User: What is the target?

Advisor: It is bile-acid 7-alpha-dehydratase from Mycobacteriaceae, possibly just one domain of the protein.

User: The binder is a 64-residue minibinder, and these are the starting sequences.

Target: MSDPTEPTTWDEIEAVRQLKARYFRHLDTKDWEAWRDLFADDVVGTFDNAVATEGADAAGQTWVGVDELVTSIRGVLEGCTTVHHGHTPEIVLESPTTATGIWAMADIVDFPGGHTLTGAGHYHETYTKTAGQWRIQSIHLTRTRMAFTQAEGAHAHLG

Binder: MTFEEQKQEVIEFMESHGVDIDDEIKESKNFSELIYHALDKLKKNKDSKLTEEELFEFIARFLP

Modelled complex:
Amino acid sequence: MSDPTEPTTWDEIEAVRQLKARYFRHLDTKDWEAWRDLFADDVVGTFDNAVATEGADAAGQTWVGVDELVTSIRGVLEGCTTVHHGHTPEIVLESPTTATGIWAMADIVDFPGGHTLTGAGHYHETYTKTAGQWRIQSIHLTRTRMAFTQAEGAHAHLG
Amino acid sequence: MTFEEQKQEVIEFMESHGVDIDDEIKESKNFSELIYHALDKLKKNKDSKLTEEELFEFIARFLP
């Protein structure tokens, strides 16, 4: 019998949804300290690319630990304009303190030289709750699409 | 091109497009392994320069 003063399953699922919403917002606004706080200290992250090669593992770079992850991603994206959107999550509470999630996603990355990368895929994530707060314990991005375009001429962006 | 020359070409491309990777990361085993595996998947001829598209495909492996 549930205790009316404790979070329901739906409260926990909503908390995980909001965790991932902050992930996207802090990433795109380059709030690296707030973004860092969304991860477990010992997070493991892997970001695959969409290029398929016969007989080859498509696995991308694996980052271990929040400092390495954040420093590396900041180095890549600090000079870029990005849009990261996730949707239609499949979230499962595995225990009072552990959960998994699969998110459809799409992104846009505008590089300073005028190139744009667009992609789509799925985040495959695990979450842990410590001291009442959910954090990302592992994140694996698999990609089903990646496209590169070049803007003609050097038109100014107002963003 | 040797592996070290190709690694440097990737780094220079990234920097010319505003990607600033810390020196510690550039020298790391993980970064070198990433470059090695990405180049191997592209089946790159050691005497050919990487195309712009190939270099952006490499950068994609850093995109969260």
């Amino acid at each position: 019998m549930s205790d009316p003063t404790e979070p329901t399953t739906w409260d926990e699922i909503e908390a995980v949804r909001q965790l991932k919403a902050r992930y996207f917002r802090h990433l795109d606004t380059k709030d690296w300290e707030a973004w860092r706080d969304l991860f477990a200290d010992d997070v493991v992250g892997t970001f695959d690319n969409a290029v398929a090669t016969e007989g080859a593992d498509a696995a991308g770079q694996t980052w271990v630990g929040v400092d390495e992850l954040v420093t590396s991603i900041r180095g890549v994206l600090e000079g870029c304009t990005t849009v990261h959107h996730g949707h239609t999550p499949e979230i499962v509470l595995e225990s009072p303190t552990t959960a998994t999630g699969i998110w459809a996603m799409a992104d846009i990355v505008d590089f300073p030289g005028g190139h744009t990368l667009t992609g789509a895929g799925h985040y495959h994530e695990t979450y842990t709750k410590t001291a009442g707060q959910w954090r990302i314990q592992s994140i694996h991005l698999t990609r089903t699409r990646m496209a590169f375009t070049q803007a003609e001429g050097a038109h100014a962006h107002l963003g | 091109m040797t592996f070290e020359e190709q690694k440097q070409e990737v780094i220079e491309f990234m920097e010319s497009h505003g990607v600033d990777i810390d020196d510690e990361i550039k020298e790391s085993k993980n970064f070198s392994e990433l470059i090695y595996h990405a180049l191997d998947k592209l089946k790159k001829n050691k005497d050919s320069k990487l195309t712009e598209e190939e270099l952006f495909e490499f950068i994609a492996r850093f995109l969260p």

What is the site like?

Advisor: It is largely hydrophobic. The target's helices contribute Leu27, Trp35, Ile73, Val76 and Leu77, and its strands Phe47, Trp63, Phe111, Leu117, Met146 and Phe148. Polar groups include Asn49, Gln61, His84 and Arg143. All structures and effects on binding here are computed, not measured, and may be mistaken.

Substituted residues are always the binder's, and the residues they contact are the target's. The starting design has no reliable pose, so its contacts are unknown.

User: What does Arg61Lys, in binder helix 4, do?

Advisor: It ranks about level with the start, which remains the incumbent. Lys61 lies against Asn49 and forms a salt bridge with Asp57, but swapping one positive side chain for another brings no evident gain.

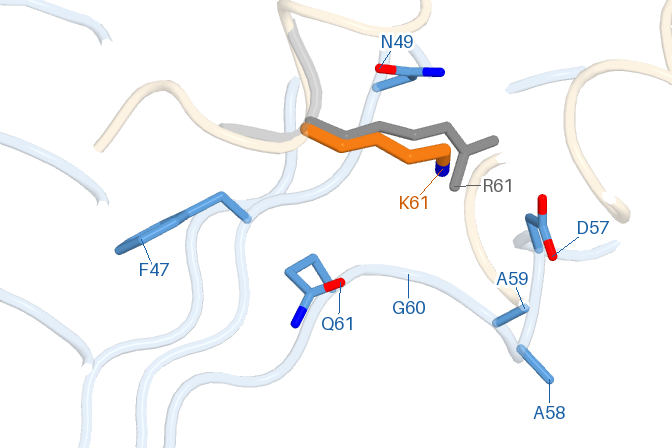
Arg61Lys near the target's Asn49 and Asp57, with the old side chain gray, the new one orange and target residues blue. These views use one predicted model apiece and draw its polar contacts as dashes; the text counts only contacts that most of the models share.

User: And Leu63Trp, in the binder's terminal loop?

Advisor: That ranks worse and is dropped. The binder still lacks a dependable pose, so no contacts explain the result.

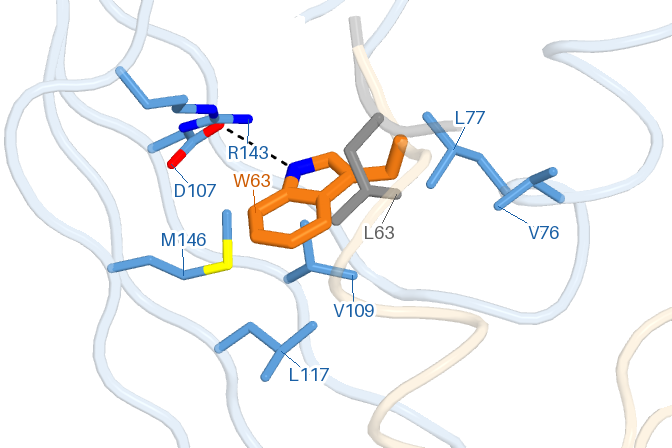
Leu63Trp with the target's Val76, Leu77, Val109 and Arg143.

User: What about Asn30His + Leu63Lys, both in loops?

Advisor: The pair scores below the start, again without a trustworthy pose. A buried lysine could be costly, but neither substitution is tested alone.

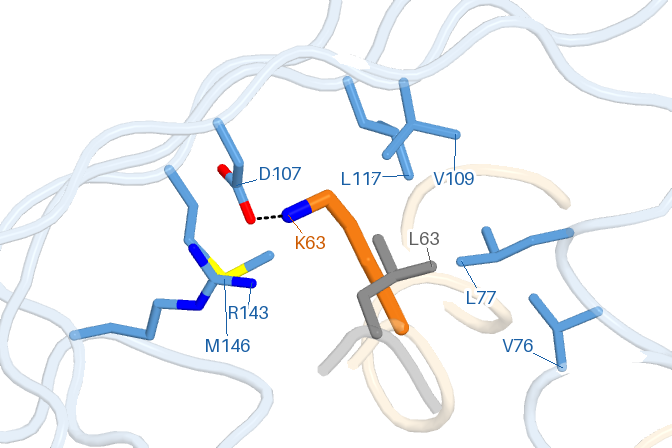
Leu63Lys with the target's Leu77, Asp107, Val109 and Arg143.

User: How does Phe62Leu, at the end of helix 4, fare?

Advisor: It ranks far better and becomes the incumbent. A credible pose appears, with Leu62 against the target's Trp63 and Val76. The smaller hydrophobic side chain may let this version of the helix settle into the site.

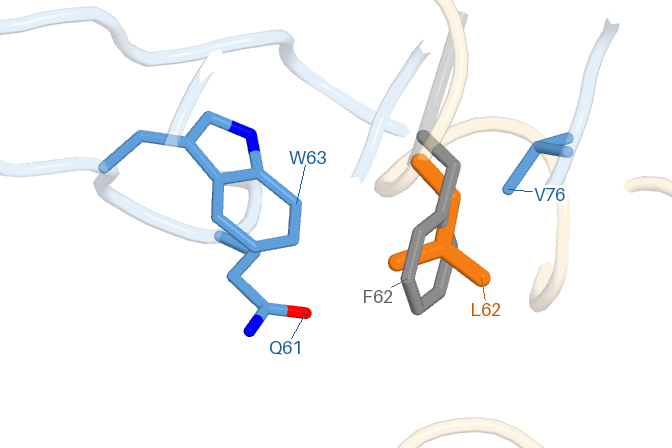
Phe62Leu with the target's Gln61, Trp63 and Val76.

User: In that pose, Phe56 rests on Phe111, His115 and Phe148, while Glu57 grazes Asn49 and Met146. What about Phe56Met + Glu57Ala?

Advisor: This comes out ahead in the prediction, and both are kept. Met56 contacts Phe111, Leu117 and Phe148, Ala57 lightly brushes Asn49, Ala50 and Met146, and the binder's Ile35 now meets Phe111. Flexible methionine may fit this hydrophobic patch better than a rigid ring, though removing the glutamate could also contribute.

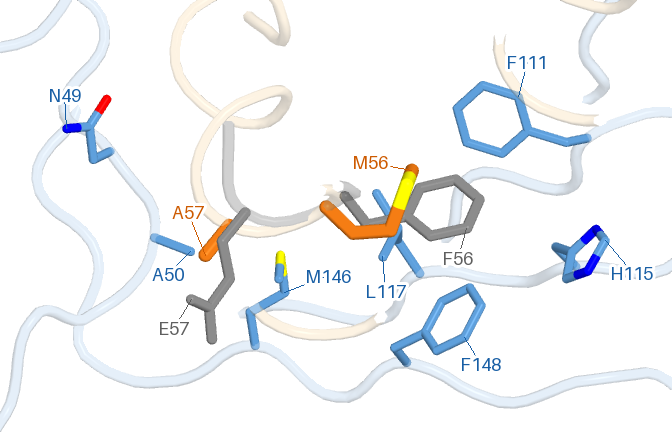
Phe56Met + Glu57Ala with the target's Ala50, Phe111, Leu117 and Phe148.

User: Phe31, in helix 3, touches Val76. Ala60 sits against Ala50, Arg143 and Met146, its backbone hydrogen-bonded to Arg143. What does Phe31Leu + Ala60Ile do?

Advisor: It ranks far lower, and the pose becomes uncertain. Isoleucine may be too bulky for that enclosed spot, or leucine may cover Val76 poorly; the trial cannot separate the two.

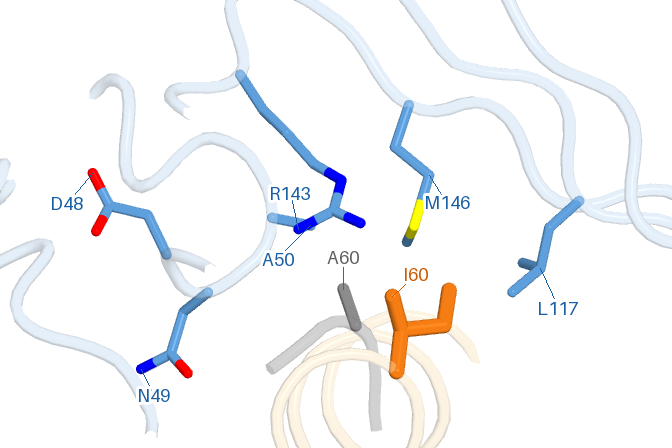
Ala60Ile, laid onto the earlier design's pose, with the target's Ala50, Arg143 and Met146.

User: Gln6, in helix 1, hydrogen-bonds to the backbone of Ser72, and Leu39 leans on His115 and Phe148. What about Gln6Ser + Leu39Phe?

Advisor: The variant scores far below the incumbent and has no reliable pose. Serine may be too short to reach Ser72, and phenylalanine may crowd the target's rings.

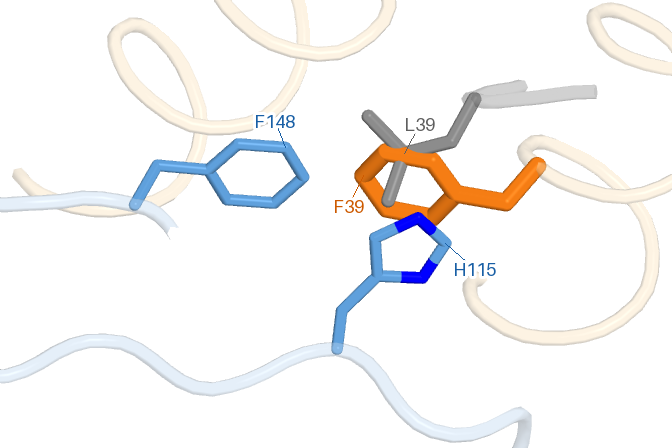
Leu39Phe with the target's His115 and Phe148.

User: Glu52 contacts Phe148, and Leu62 contacts the target's Trp63 and Val76. What happens with Glu52Gln + Leu62Phe?

Advisor: It ranks higher and takes over as the incumbent. Both positions keep their partners, and Ala57 settles against Ala50. Neutral glutamine may suit an aromatic neighbor better than glutamate does, although its share is unknown. Phe62 is the starting residue, so the earlier advantage of leucine seems to depend on the rest of the binder.

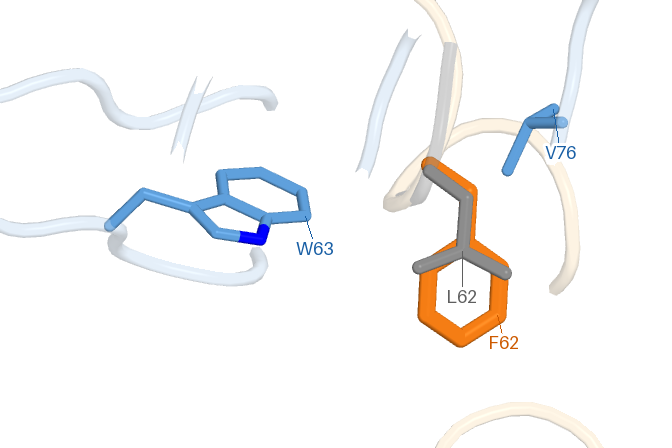
Leu62Phe with the target's Trp63 and Val76.

User: Met56 lies on Phe111, Leu117 and Phe148. How does Met56Pro do?

Advisor: It comes out behind in the prediction. Pro56 touches Leu117, Met146 and Phe148 but not Phe111. Contacts appear elsewhere, including a hydrogen bond from the binder's Lys43 to Gln150, while Ala60, Arg61 and Phe62 lose packing against Arg143, Asn49 and Trp63, respectively. Proline probably distorts helix 4.

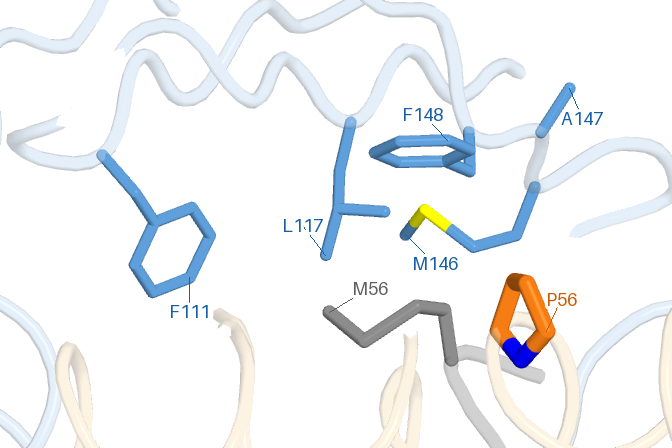
Met56Pro with the target's Phe111, Leu117, Met146 and Phe148.

User: Tyr36 touches Gly113, and Met56 has those same partners. Arg61 hydrogen-bonds to Asn49 and also lies along the target's Gly60 and Gln61. What about Tyr36Phe + Met56Val + Arg61Asn?

Advisor: Together they rank far worse. Phe36 and Asn61 keep much the same partners, but Val56 misses Phe111. The binder's Ala57 and Ala60 both lose Ala50, and a backbone hydrogen bond goes with it. Valine's short reach and weak helix preference may contribute.

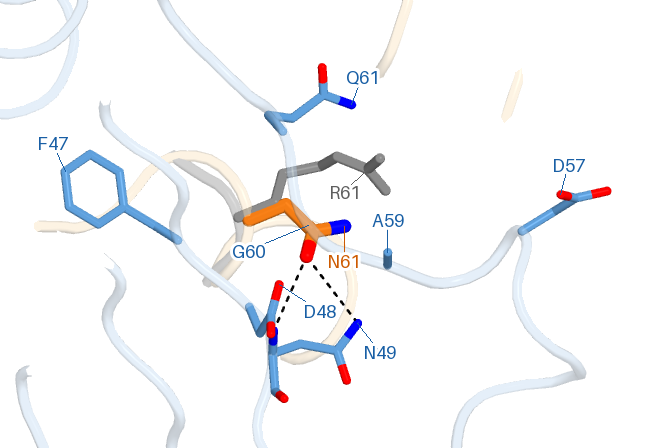
Arg61Asn with the target's Asn49, Gly60 and Gln61.

User: The terminal Pro64 nestles among Leu27, Phe47, Ile73 and Leu77, with a backbone hydrogen bond to His84. What does Pro64Ala do?

Advisor: It ranks lower. Ala64 keeps Phe47 and Ile73, adds Trp35 and makes backbone hydrogen bonds to Tyr23 and Tyr123, but loses Leu27, Leu77 and His84. Proline's compact ring probably fills this hydrophobic pocket better.

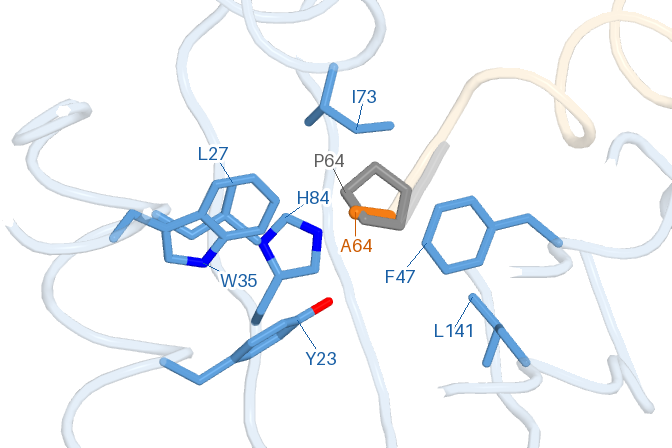
Pro64Ala with the target's Tyr23, Leu27, Trp35, Phe47, Ile73 and His84.

User: Glu54 only skims the target's Ala52 and Thr53. What about Glu54Phe + Pro64Tyr, which also changes that pocket residue?

Advisor: This scores far below the incumbent, with no convincing pose. Tyrosine may overfill the pocket, though Phe54 could share the responsibility.

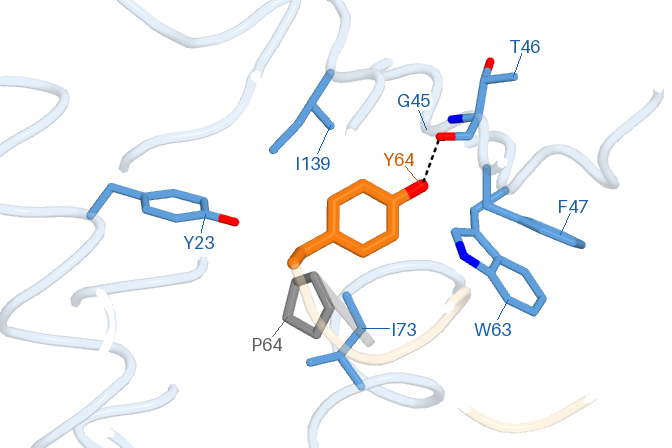
Pro64Tyr with the target's Tyr23, Phe47, Trp63 and Ile73.

User: Tyr36 touches Gly113, Arg61 engages Asn49, Gly60 and Gln61, and the backbone of Leu63 hydrogen-bonds to Arg143. How about Tyr36Ile + Arg61Tyr + Leu63Val?

Advisor: The prediction puts it far behind, and the binder shifts. Ile36 meets Pro112, Tyr61 trades the Asn49 hydrogen bond for one to the backbone of Ala59, and Val63 keeps its bond while touching Leu77 and Phe111. The binder's Leu39 and Gln52 leave Phe148, and Met56 leaves Leu117. The new contacts apparently do not make up for the disturbed packing.

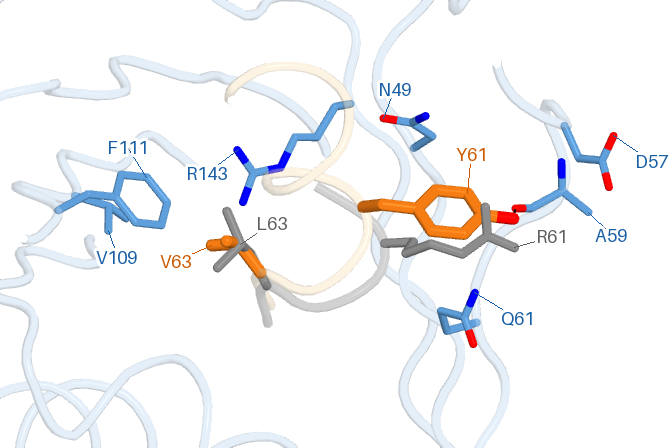
Arg61Tyr + Leu63Val with the target's Asn49, Ala59, Gln61, Phe111 and Arg143.

User: Gln6 has its hydrogen bond to Ser72, while Glu33 makes no lasting contact. What does Gln6Val + Glu33Ser do?

Advisor: It ranks far worse. Neither new residue holds a contact, and the pose moves. The binder's Met1 loses its backbone hydrogen bonds to Glu68 and Ser72, and Phe31 leaves Val76. Valine cannot replace glutamine's hydrogen bond, which may help locate helix 1.

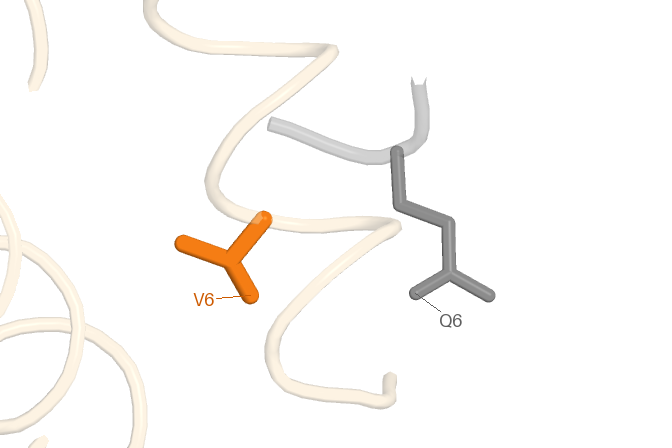
Gln6Val, with the old binder laid onto the new pose and no target residue near enough to draw.

User: Gln6 bonds to Ser72, Glu9 just brushes the target's Gln61, and Phe31 rests on Val76. What about Gln6Phe + Glu9Gln + Phe31Pro?

Advisor: This too ranks far lower. Phe6 touches Val76 without the Ser72 bond, Gln9 remains marginal, and Pro31 meets Gly75 and Val76. Helix 4 loses packing against Asn49, Ala50 and Arg143. Giving up the Gln6 bond or the Phe31 ring may loosen the interface, but neither effect is isolated.

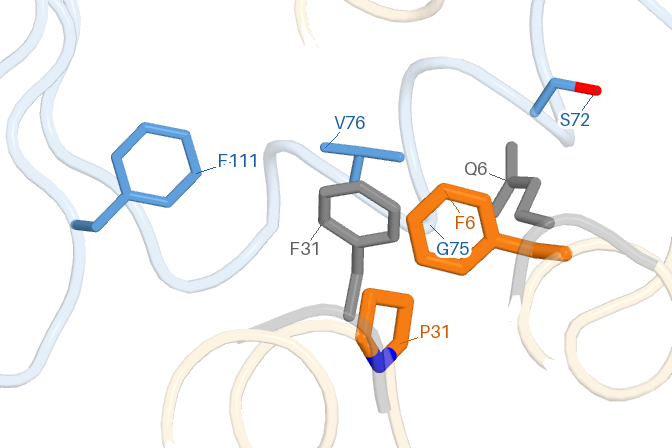
Phe31Pro + Gln6Phe with the target's Ser72, Gly75, Val76 and Phe111.

User: What if Met56Phe restores the original residue at the Phe111, Leu117 and Phe148 patch?

Advisor: It comes out far behind in the prediction, and the pose is no longer dependable. This single change supports methionine here. The binder's Phe56 allows a pose alongside Leu62, but not alongside Phe62, either here or at the start, so the two rings may be hard to accommodate together.

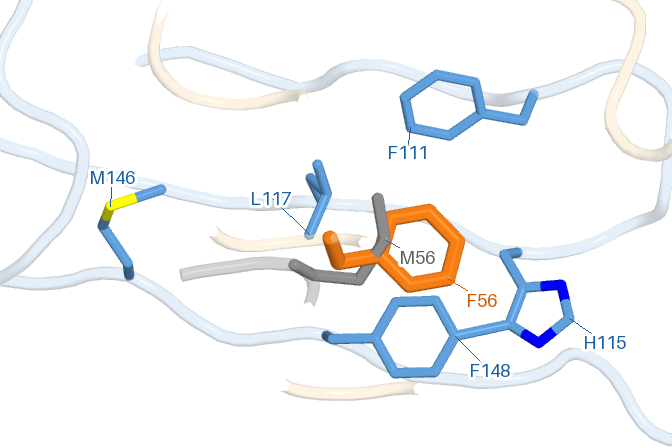
Met56Phe with the target's Phe111, His115, Leu117 and Phe148.

User: Glu9 brushes Gln61, and Ser32 touches Pro112. Ala60 contacts Asn49, Ala50 and Arg143, with a backbone bond to the arginine. How does Glu9Gln + Ser32Thr + Ala60Thr fare?

Advisor: It scores above the incumbent, and all three are carried forward. Gln9 hydrogen-bonds to Gln61, and Thr32 reaches Gly79 as well as Pro112. Thr60 keeps the backbone bond and adds hydrogen bonds to Arg143 and the backbone of Ala50. The binder's Phe31, Glu53 and Pro64 gain Phe111, Met146 and Trp35, respectively, while Tyr36 leaves Gly113. Threonine's hydroxyl plausibly suits the polar groups around position 60, but the credit is shared.

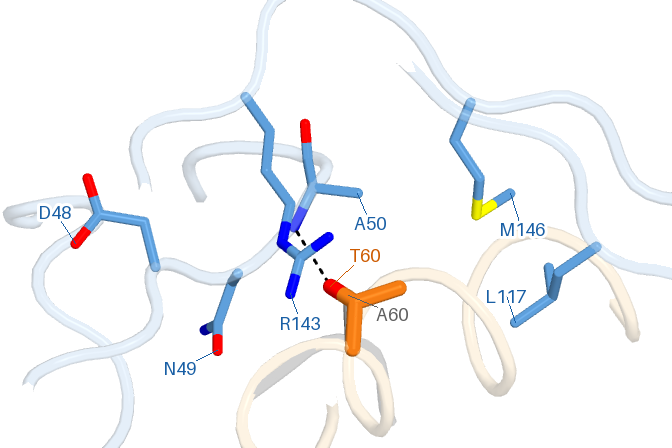
Ala60Thr with the target's Asn49, Ala50, Arg143 and Met146.

User: Phe31 now covers Val76 and Phe111, and both threonines have those contacts. What about Phe31Pro + Thr32Ser + Thr60Ser?

Advisor: That ranks worse. Pro31 loses Phe111, and Ser32 loses Gly79. Ser60 still bonds to the backbone of Ala50, but gives up packing there and the side-chain bond to Arg143. The bond from Gln6 to Ser72 also disappears. All three side chains are smaller, so they probably leave gaps.

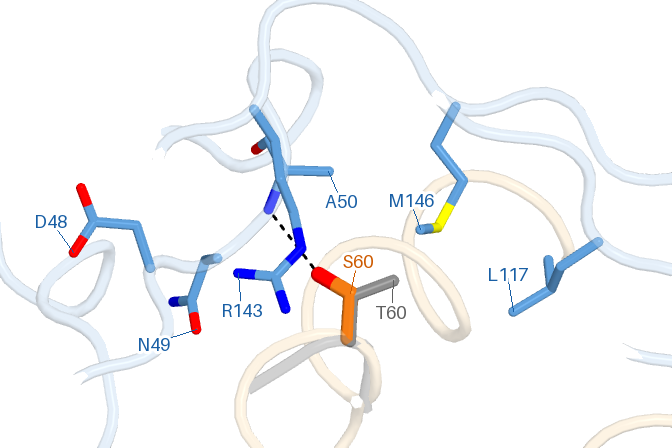
Thr60Ser with the target's Asn49, Ala50 and Arg143.

User: Glu53 lies against Met146. What does Glu53Ser do?

Advisor: It ranks about the same, so the incumbent stays. Ser53 only grazes Met146 and Phe148, while Thr60 picks up Met146 and Pro64 loses Trp35. The glutamate seems to add little.

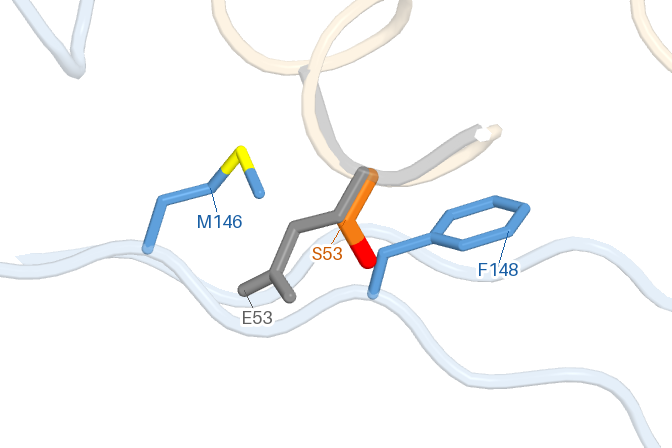
Glu53Ser with the target's Met146 and Phe148.

User: Which design is best overall?

Advisor: It carries Glu9Gln + Ser32Thr + Glu52Gln + Phe56Met + Glu57Ala + Ala60Thr, with position 62 back at phenylalanine. It ranks far better than the start and has a confidently predicted interface.

Its sequence is: MTFEEQKQQVIEFMESHGVDIDDEIKESKNFTELIYHALDKLKKNKDSKLTQEELMAFITRFLP

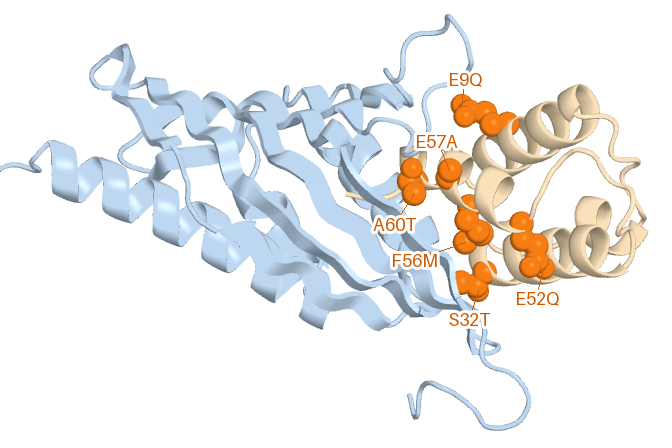
The whole final complex, with the target pale blue, the binder pale orange and side chains that differ from the start as orange spheres.

User: What does this target want from a binder?

Advisor: The predictions favor an interface built around helix 4 and the loop after it. Single substitutions give the clearest evidence: flexible, hydrophobic Met56 against the target's Phe111, Leu117 and Phe148, and compact Pro64 in the pocket lined by Leu27, Trp35, Phe47, Ile73 and Leu77. Against the target's Trp63 and Val76, position 62 takes leucine or phenylalanine, depending on context.

Combined substitutions suggest small Ala57 beside Ala50, Thr60 hydrogen-bonding to Ala50 and Arg143, and neutral Gln52 on Phe148. Helix 3 adds packing through Phe31, Thr32, Ile35 and Leu39, while helix 1 offers Gln6 and Gln9 as hydrogen-bond partners for Ser72 and Gln61. Position 53 appears tolerant.

The predictions disfavor proline at binder position 56, phenylalanine at both 56 and 62, alanine at 64 and tryptophan at 63. With less certainty, they also argue against replacing Gln6, shrinking Phe31, or putting bulky side chains at 60 and 64.